Scientist: The target is the bifunctional adenosylcobinamide kinase/adenosylcobinamide-phosphate guanylyltransferase from an unclassified Lysinibacillus: MHVFIGGAYNGKTAYVTQLLEEQEVAVMNGVIPEVAPACDALIIKNLEHWLIKQNLEEDEVIVKNILTNLKILEEGCQLYIIVTDMGRGVVPMEKQTRLLRDTCGRLYQALFAEAKQVDRIWYGIAERIK

The starting antibody Fv, with heavy (HC) and light (LC) chains each numbered sequentially, is: VH: QVQLQHSGGGLEQPGGSLRISCAASGFPVLLENMSWVRQAPGKGLQWVSTIIDLSGTTHYADSVRGRFTVSRDTSKNMVYLQMNSLRVEDTALYYCVKMNDEDAFWGQGTLVTVSS VL: DIQMTQSPATLSVSPGETVTLSCRASQSINGFIAWYRHKAGQAPMILVSGLVGRISGAPARFSGSGYGTEFTLTITSLQSEDFAVYYCLQQYSDRHTFGQGTKVEVK

Structure prediction before any mutation:
């Protein structure tokens, strides 16, 4: 599993897509498939779009289930996860926004722990951070 | 289907205030960068402001900094532009835009007129 | 702020022609450029991104090129809907800036 992280307007998807341009690639946008598609590489992006639909009061269970599903998918293809850097923005006042931000933070820590490689994308340039 | 529905435009006097609104459907505004872009009569496009996805960080063009405030109500899936200390040069068609580094979706815009 | 300078200001051409529009940044923006077509009475339409190329749903006759400070938009075989104003936009900095536009008009 290879994780890419960067802020808005940093070219994350374009970088990963170009890296994999000679392979058979499937892209999942805000979706975690139950079964690996027929592909050499699977890109999963915008996991927060999937998370916002979940009951975030049980965030530890959600994160564990995501990691378990990703490990199963990785058995069938090369897995590439693109995540958005939350930065040091102002703490949100709304409870649901805080829950989502906290859940994303826990998910990202778990992804970074499981990944073989983690790169930060900044202005279209990758920097290895694990 | 992504849709951006504008409201709140109108006529104001210099020094007045106005709030314009953008109702989004088909995506949560919390998870997208939402921008305001304007076009004054006979002029080109001008970026005005952006509110960044989960971080909620805001950015402004120099011409509106300190006078305009971009905000959102994530429970109603709304984006707002509060315009204070209005000037004649703020007269423009204001677009709400779902804007990122790979694509953009534009609303139809709402007209703000500032005149005495 | 990063200034985006478009040229020419106005271009008079016939339908079916191929045209190239230019955009220059006051400093490097790597590939963080977008190109828009703006027809009167309609919302602007994104055509090309320097990061992904032609945007899904944009006509195949549009292509972009460039990196750093110099960028071009090429329109092959101009159609009637292509007589419009074209803008480049930099999204390299947090404070986005549009070029002043190029008007493409019928000869």
């Amino acid at each position: 599993m290879h994780v890419f992280i960067g802020g808005a307007y940093n070219g994350k998807t374009a970088y990963v897509t170009q890296l994999l341009e000679e392979q058979e690639v499937a892209v999942m946008n805000g979706v975690i498939p139950e079964v690996a598609p027929a592909c050499d590489a699977l890109i999963i992006k915008n996991l927060e779009h999937w998370l916002i639909k979940q009951n975030l009061e049980e965030d530890e269970v959600i994160v564990k289930n995501i990691l378990t599903n990703l490990k199963i998918l990785e058995e069938g293809c090369q897995l590439y996860i693109i995540v958005t850097d939350m930065g040091r923005g102002v703490v949100p006042m709304e409870k649901q926004t805080r829950l989502l931000r906290d859940t994303c933070g826990r998910l990202y820590q778990a992804l970074f722990a499981e990944a073989k490689q983690v790169d930060r994308i900044w202005y279209g340039i990758a920097e290895r951070i694990k | 289907q992504v849709q951006l529905q504008h409201s709140g435009g109108g006529l104001e006097q210099p020094g007045g205030s106005l709030r314009i609104s953008c109702a989004a459907s088909g995506f949560p505004v919390l998870l997208e960068n939402m921008s305001w872009v304007r076009q004054a009569p006979g002029k080109g496009l001008q970026w005005v402001s952006t509110i960044i996805d989960l971080s909620g960080t805001t950015h402004y063009a120099d011409s509106v900094r300190g006078r305009f405030t971009v905000s959102r109500d994530t429970s109603k899936n709304m984006v707002y532009l509060q315009m204070n200390s209005l000037r004649v040069e703020d007269t423009a068609l204001y677009y709400c835009v779902k804007m990122n580094d790979e694509d953009a979706f534009w609303g139809q815009g709402t007209l703000v007129t500032v005149s005495s | 702020d990063i200034q985006m300078t478009q040229s020419p200001a106005t271009l008079s051409v016939s339908p079916g022609e191929t045209v190239t529009l230019s955009c220059r940044a006051s400093q490097s923006i790597n590939g963080f450029i977008a190109w828009y077509r703006h027809k009167a009475g309609q919302a602007p339409m994104i055509l090309v991104s320097g990061l992904v190329g032609r945007i899904s749903g944009a006509p195949a006759r549009f292509s972009g090129s460039g990196y750093g400070t110099e960028f071009t938009l090429t329109i092959t075989s101009l159609q009637s809907e292509d007589f419009a104003v074209y803008y480049c936009l930099q999204q390299y900095s947090d404070r986005h800036t549009f070029g002043q536009g190029t008007k493409v008009e019928v000869k």

Colleague: All structures and binding outcomes here are computed, with no measured affinities behind them.

Scientist: Is the HC N33P candidate a weaker or stronger partner for the target?

Colleague: Stronger, the predictions say, so it becomes the working design. In CDR-H1, asparagine rests against target Y9, while proline touches both A8 and Y9. HC L54 and S55 also gain target contacts. Proline's compact, nonpolar ring may suit this spot while steadying the loop.

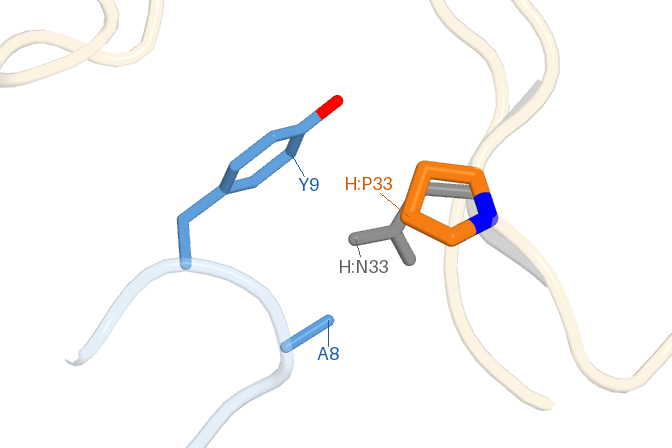
HC N33P beside target A8 and Y9, with the old side chain gray, the new one orange and target residues blue. Only one of the repeated predictions is pictured each time, with dashes for its possible hydrogen bonds; only those that persist from model to model count as bonds in the text.

Scientist: Tell me plainly whether LC Y92W helps or harms binding.

Colleague: Neither, by prediction, so tyrosine stays. Both side chains lie against target Y123 from CDR-L3, and the larger ring finds no new partner.

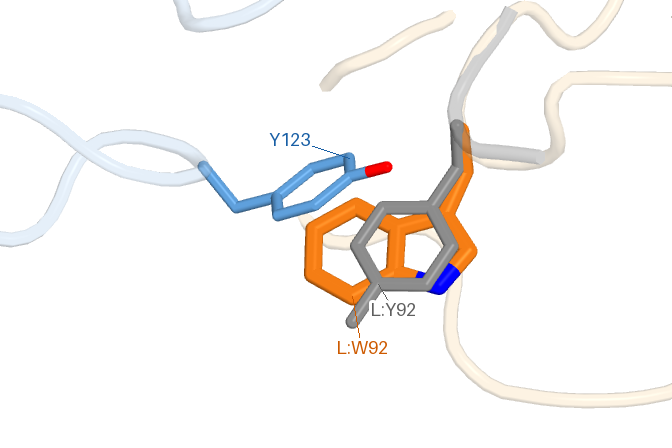
LC Y92W with target Y123.

Scientist: What is the net effect of LC L51S on the working design?

Colleague: Essentially none is predicted, and leucine stays. Either residue at this CDR-L2 position only grazes target G11 and A14, which may be why size and polarity matter little. Elsewhere, HC L31 gains contact with target M86, while HC S55 loses a hydrogen bond to the target's V90 backbone.

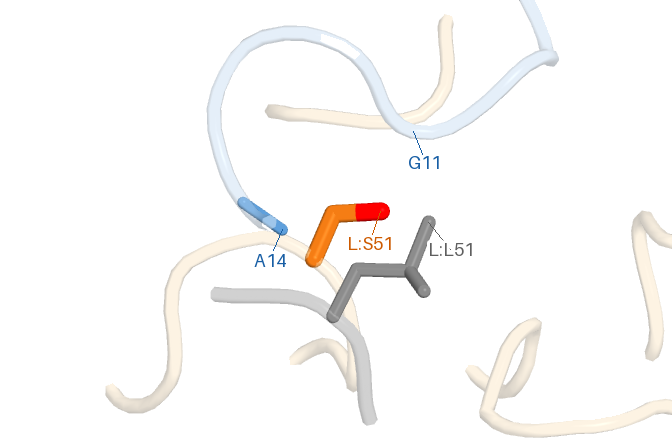
LC L51S near target G11 and A14.

Scientist: What's your verdict on LC Y92I: a help, a hindrance or neither?

Colleague: Neither, as modelled, so it isn't kept. Isoleucine meets target Y123 as tyrosine and tryptophan do. That suggests nonpolar bulk is enough here, aromatic or not.

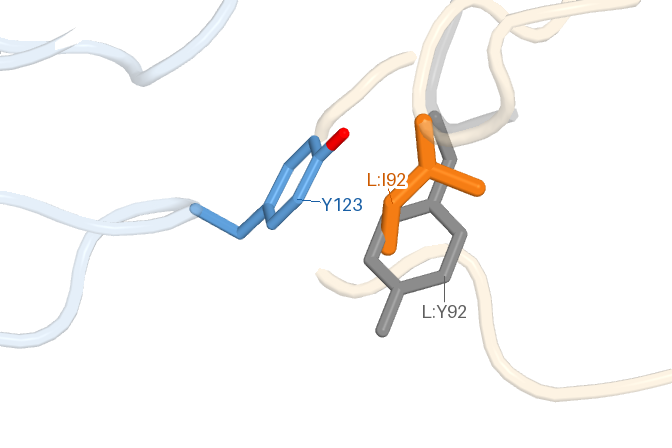
LC Y92I with target Y123.

Scientist: Suppose we introduce LC H96F. What happens to binding?

Colleague: It is predicted to improve, and the mutation joins the working design. Histidine and phenylalanine both sit against target Y9 from CDR-L3, but the less polar ring is plausibly cheaper to bury beside a tyrosine. The LC Y92 backbone also gains a hydrogen bond to target Y123.

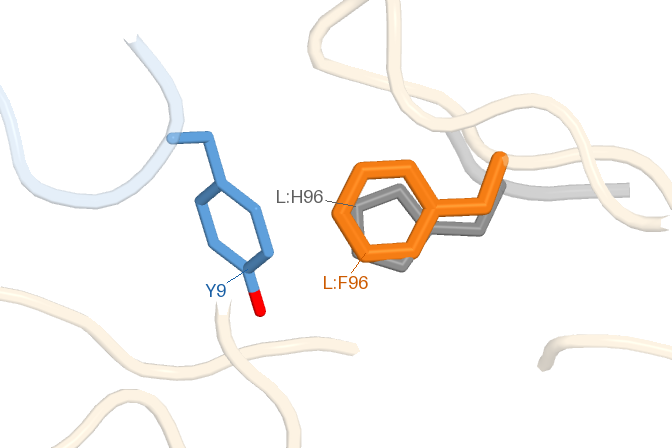
LC H96F with target Y9.

Scientist: Does HC N100D make a weaker or stronger partner?

Colleague: A much weaker one in the predictions, so asparagine stays. Both residues scarcely reach target Y9 from CDR-H3, so direct contact explains little. HC D53 loses touch with target G87, and LC F32 with target G11. Another negative charge beside HC D101 and E102 might disturb the loop.

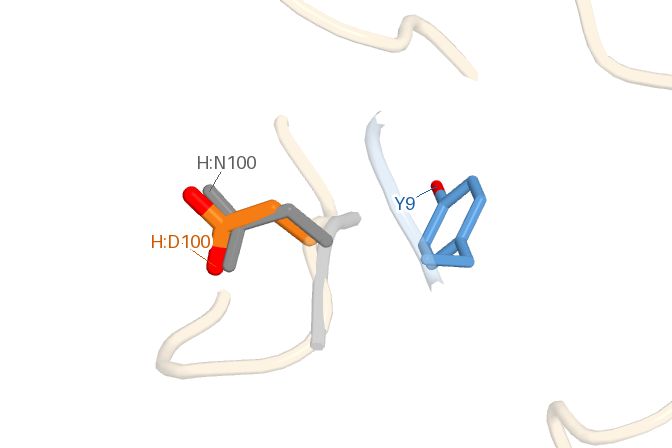
HC N100D near target Y9.

Scientist: Does HC N100V help or harm?

Colleague: It harms predicted binding badly and is dropped. Valine also just brushes target Y9. HC D101 shifts a hydrogen bond from the target's N10 backbone to that of Y9, HC D53 leaves target G87, and LC Y92 loses its bond to target Y123. Since valine is neutral, charge cannot explain both losses. I infer that asparagine's amide helps shape CDR-H3.

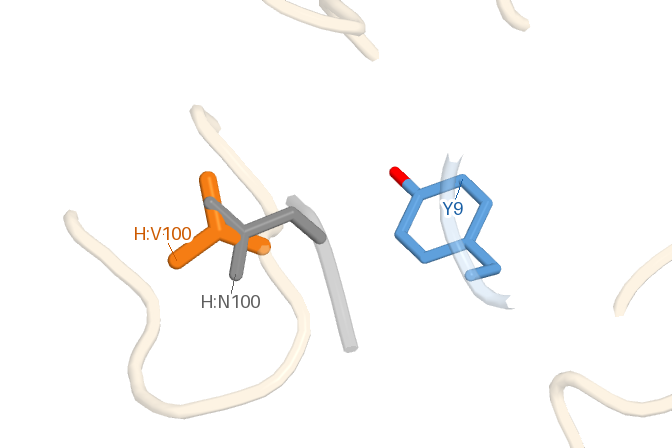
HC N100V near target Y9.

Scientist: What is the net effect of HC I52L?

Colleague: About zero in the modelling, so isoleucine remains. Leucine turns a glancing contact between CDR-H2 and target Y9 into a closer fit, and HC L54 reaches target C104. But HC P28 and D53 lose contacts, and HC E102 loses its hydrogen bond to target T13. The gains and losses may cancel.

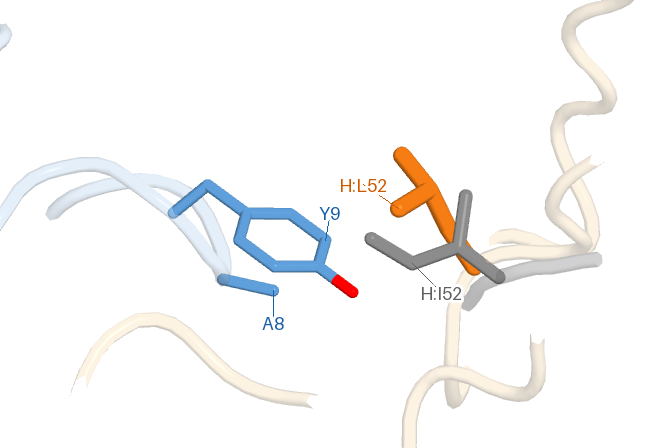
HC I52L with target A8 and Y9.

Scientist: And your verdict on HC D101E?

Colleague: A predicted hindrance, so we keep aspartate. From CDR-H3, it leans on target Y9 and hydrogen-bonds to the backbone of N10 and G11. Glutamate extends that bonding along the target backbone from Y9 to K12, yet HC P33 loses target A8. Perhaps the longer side chain nudges the antibody out of position. More hydrogen bonds need not mean a better design.

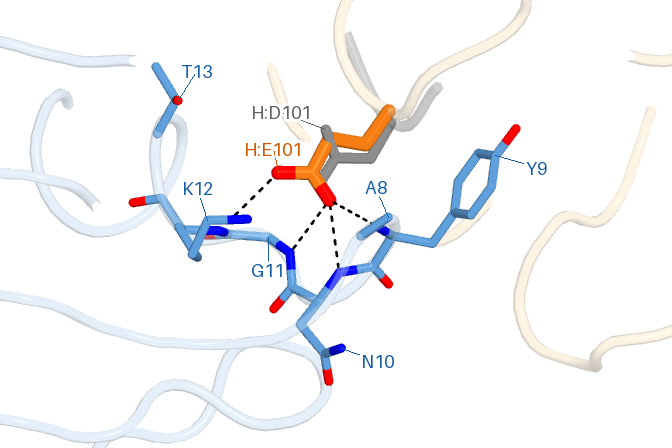
HC D101E beside the target stretch from A8 to T13.

Scientist: Suppose HC P33L goes in. What happens?

Colleague: Binding is expected to weaken sharply, so proline stays. Proline nestles against target A8 and Y9, whereas leucine gives no reliable bound structure to inspect. My guess is that being nonpolar is insufficient, and proline's small size or rigidity matters.

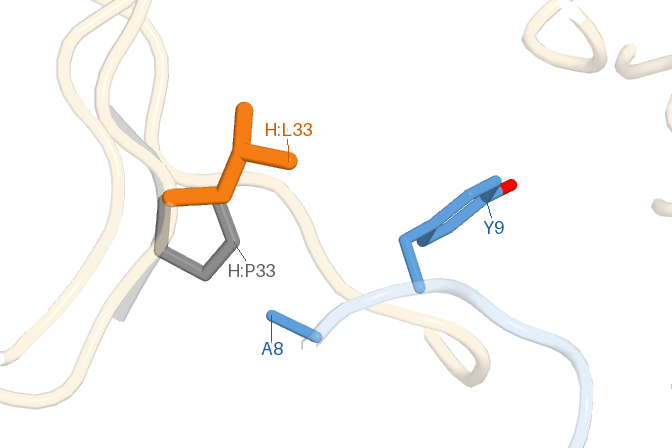
HC P33L with target A8 and Y9.

Scientist: Is the HC M99A candidate weaker or stronger?

Colleague: Weaker, as computed, and it is set aside. Either residue hydrogen-bonds to target Y9 through its own backbone, so the contacts don't explain the drop. Methionine may supply bulk that supports the base of CDR-H3.

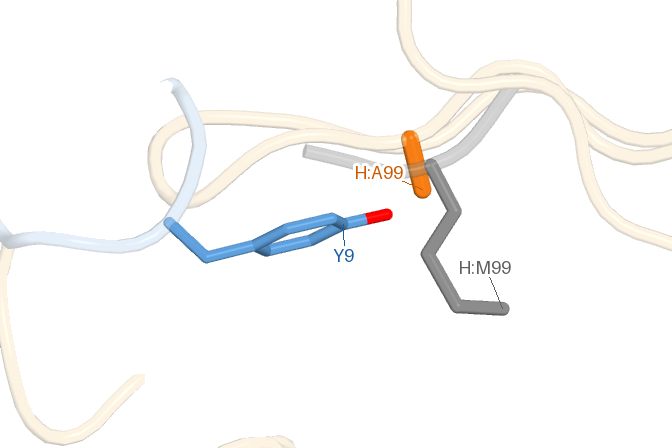
HC M99A with target Y9.

Scientist: Plainly, does HC E102N help or harm?

Colleague: It does major harm to predicted binding, so glutamate remains. This CDR-H3 residue forms a salt bridge with target K45, and both touches and hydrogen-bonds to target T13. With asparagine, the complex can't be modelled with confidence. Shorter and uncharged, it cannot form a salt bridge and may not reach T13.

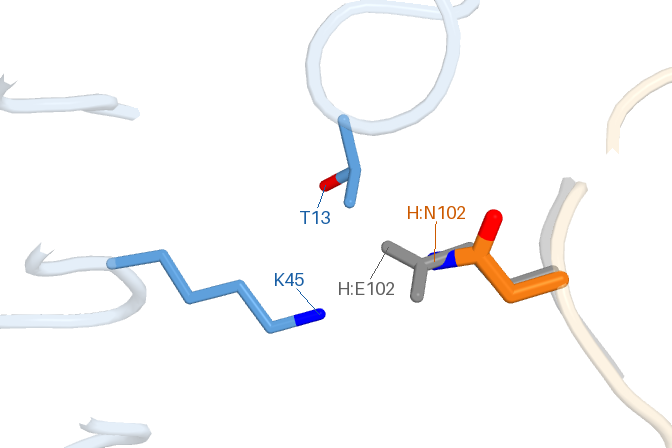
HC E102N with target T13 and K45.

Scientist: What net effect does LC F96T have?

Colleague: A predicted loss, so phenylalanine stays. Its ring lies against target Y9, while threonine keeps no consistent contact with the target. Taken with histidine, this suggests the position needs both reach and a nonpolar face.

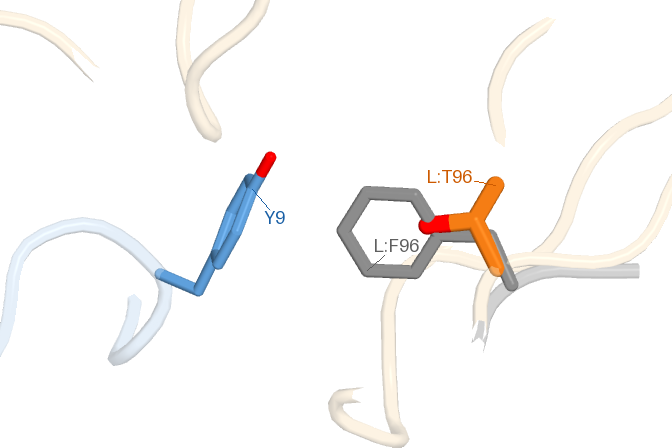
LC F96T with target Y9.

Scientist: Is LC S93V a help, a hindrance or neither?

Colleague: A help, the predictions say, and it enters the working design. Serine in CDR-L3 hardly meets target Y123. Valine fits against target W122 and Y123, and its backbone hydrogen-bonds to Y123, a bond LC Y92 gives up. HC S55 also gains a backbone bond with target M86, though HC P28 loses target H49. Covering the aromatic patch with a nonpolar side chain probably explains the gain.

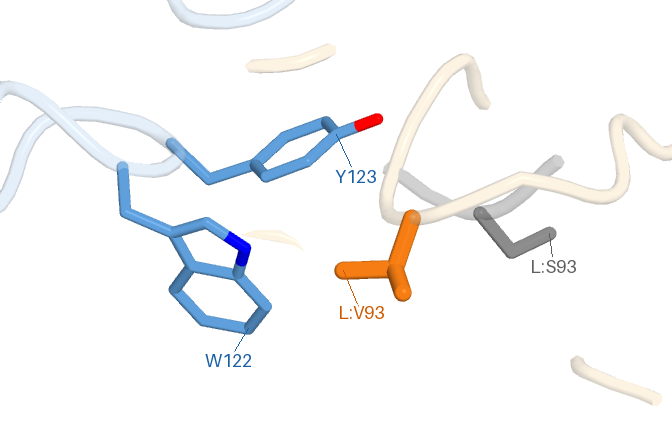
LC S93V with target W122 and Y123.

Scientist: Suppose we introduce HC P33N. What happens to binding?

Colleague: It is predicted to weaken greatly, so proline is retained. Asparagine keeps target Y9 but loses A8, and HC D53 and S55 lose their hold on target M86. As with the original swap, the effect spreads to CDR-H2, suggesting that proline helps seat the neighbouring loop too.

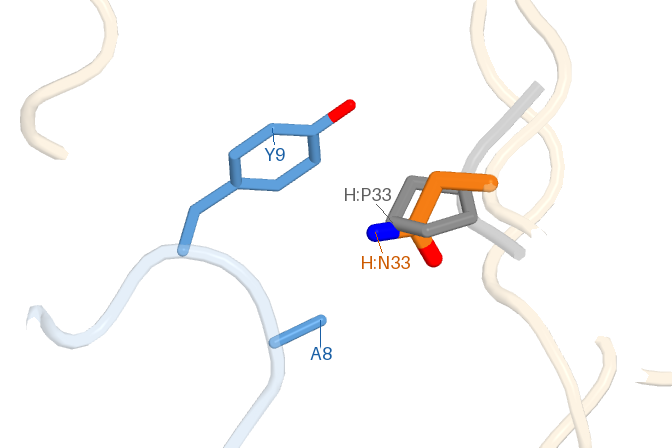
HC P33N with target A8 and Y9.

Scientist: Which design comes out best overall?

Colleague: The one carrying HC N33P, LC H96F and LC S93V. It is predicted to bind far better than the start, although its modelled interface is only moderately certain. Its sequence is: VH: QVQLQHSGGGLEQPGGSLRISCAASGFPVLLEPMSWVRQAPGKGLQWVSTIIDLSGTTHYADSVRGRFTVSRDTSKNMVYLQMNSLRVEDTALYYCVKMNDEDAFWGQGTLVTVSS VL: DIQMTQSPATLSVSPGETVTLSCRASQSINGFIAWYRHKAGQAPMILVSGLVGRISGAPARFSGSGYGTEFTLTITSLQSEDFAVYYCLQQYVDRFTFGQGTKVEVK

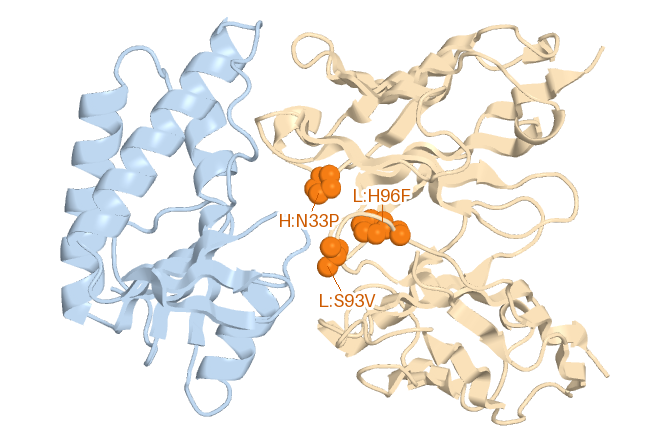
The final complex, with the target pale blue, the binder pale orange and side chains that differ from the start as orange spheres.

Scientist: So what does this target want from a binder?

Colleague: The predictions favor surrounding target Y9 with well-fitted nonpolar side chains, especially proline at HC 33 and phenylalanine at LC 96. At target W122 and Y123, they favor valine over serine at LC 93, while LC 92 accepts several bulky residues. In CDR-H3, they favor a short acid at HC 101 for the target backbone around G11, and glutamate at HC 102 for target T13 and K45. HC M99 and N100 seem to provide support. HC L31 against target E48, H49 and I52, and HC L54 against target M86, L100 and R101, extend the modelled interface, but neither is varied here.

The predictions argue against replacing the HC 33 proline, lengthening HC 101, removing the charge and reach of HC 102, or shrinking HC 99 or LC 96. They also favor leaving HC N100 alone, despite how little it touches the target.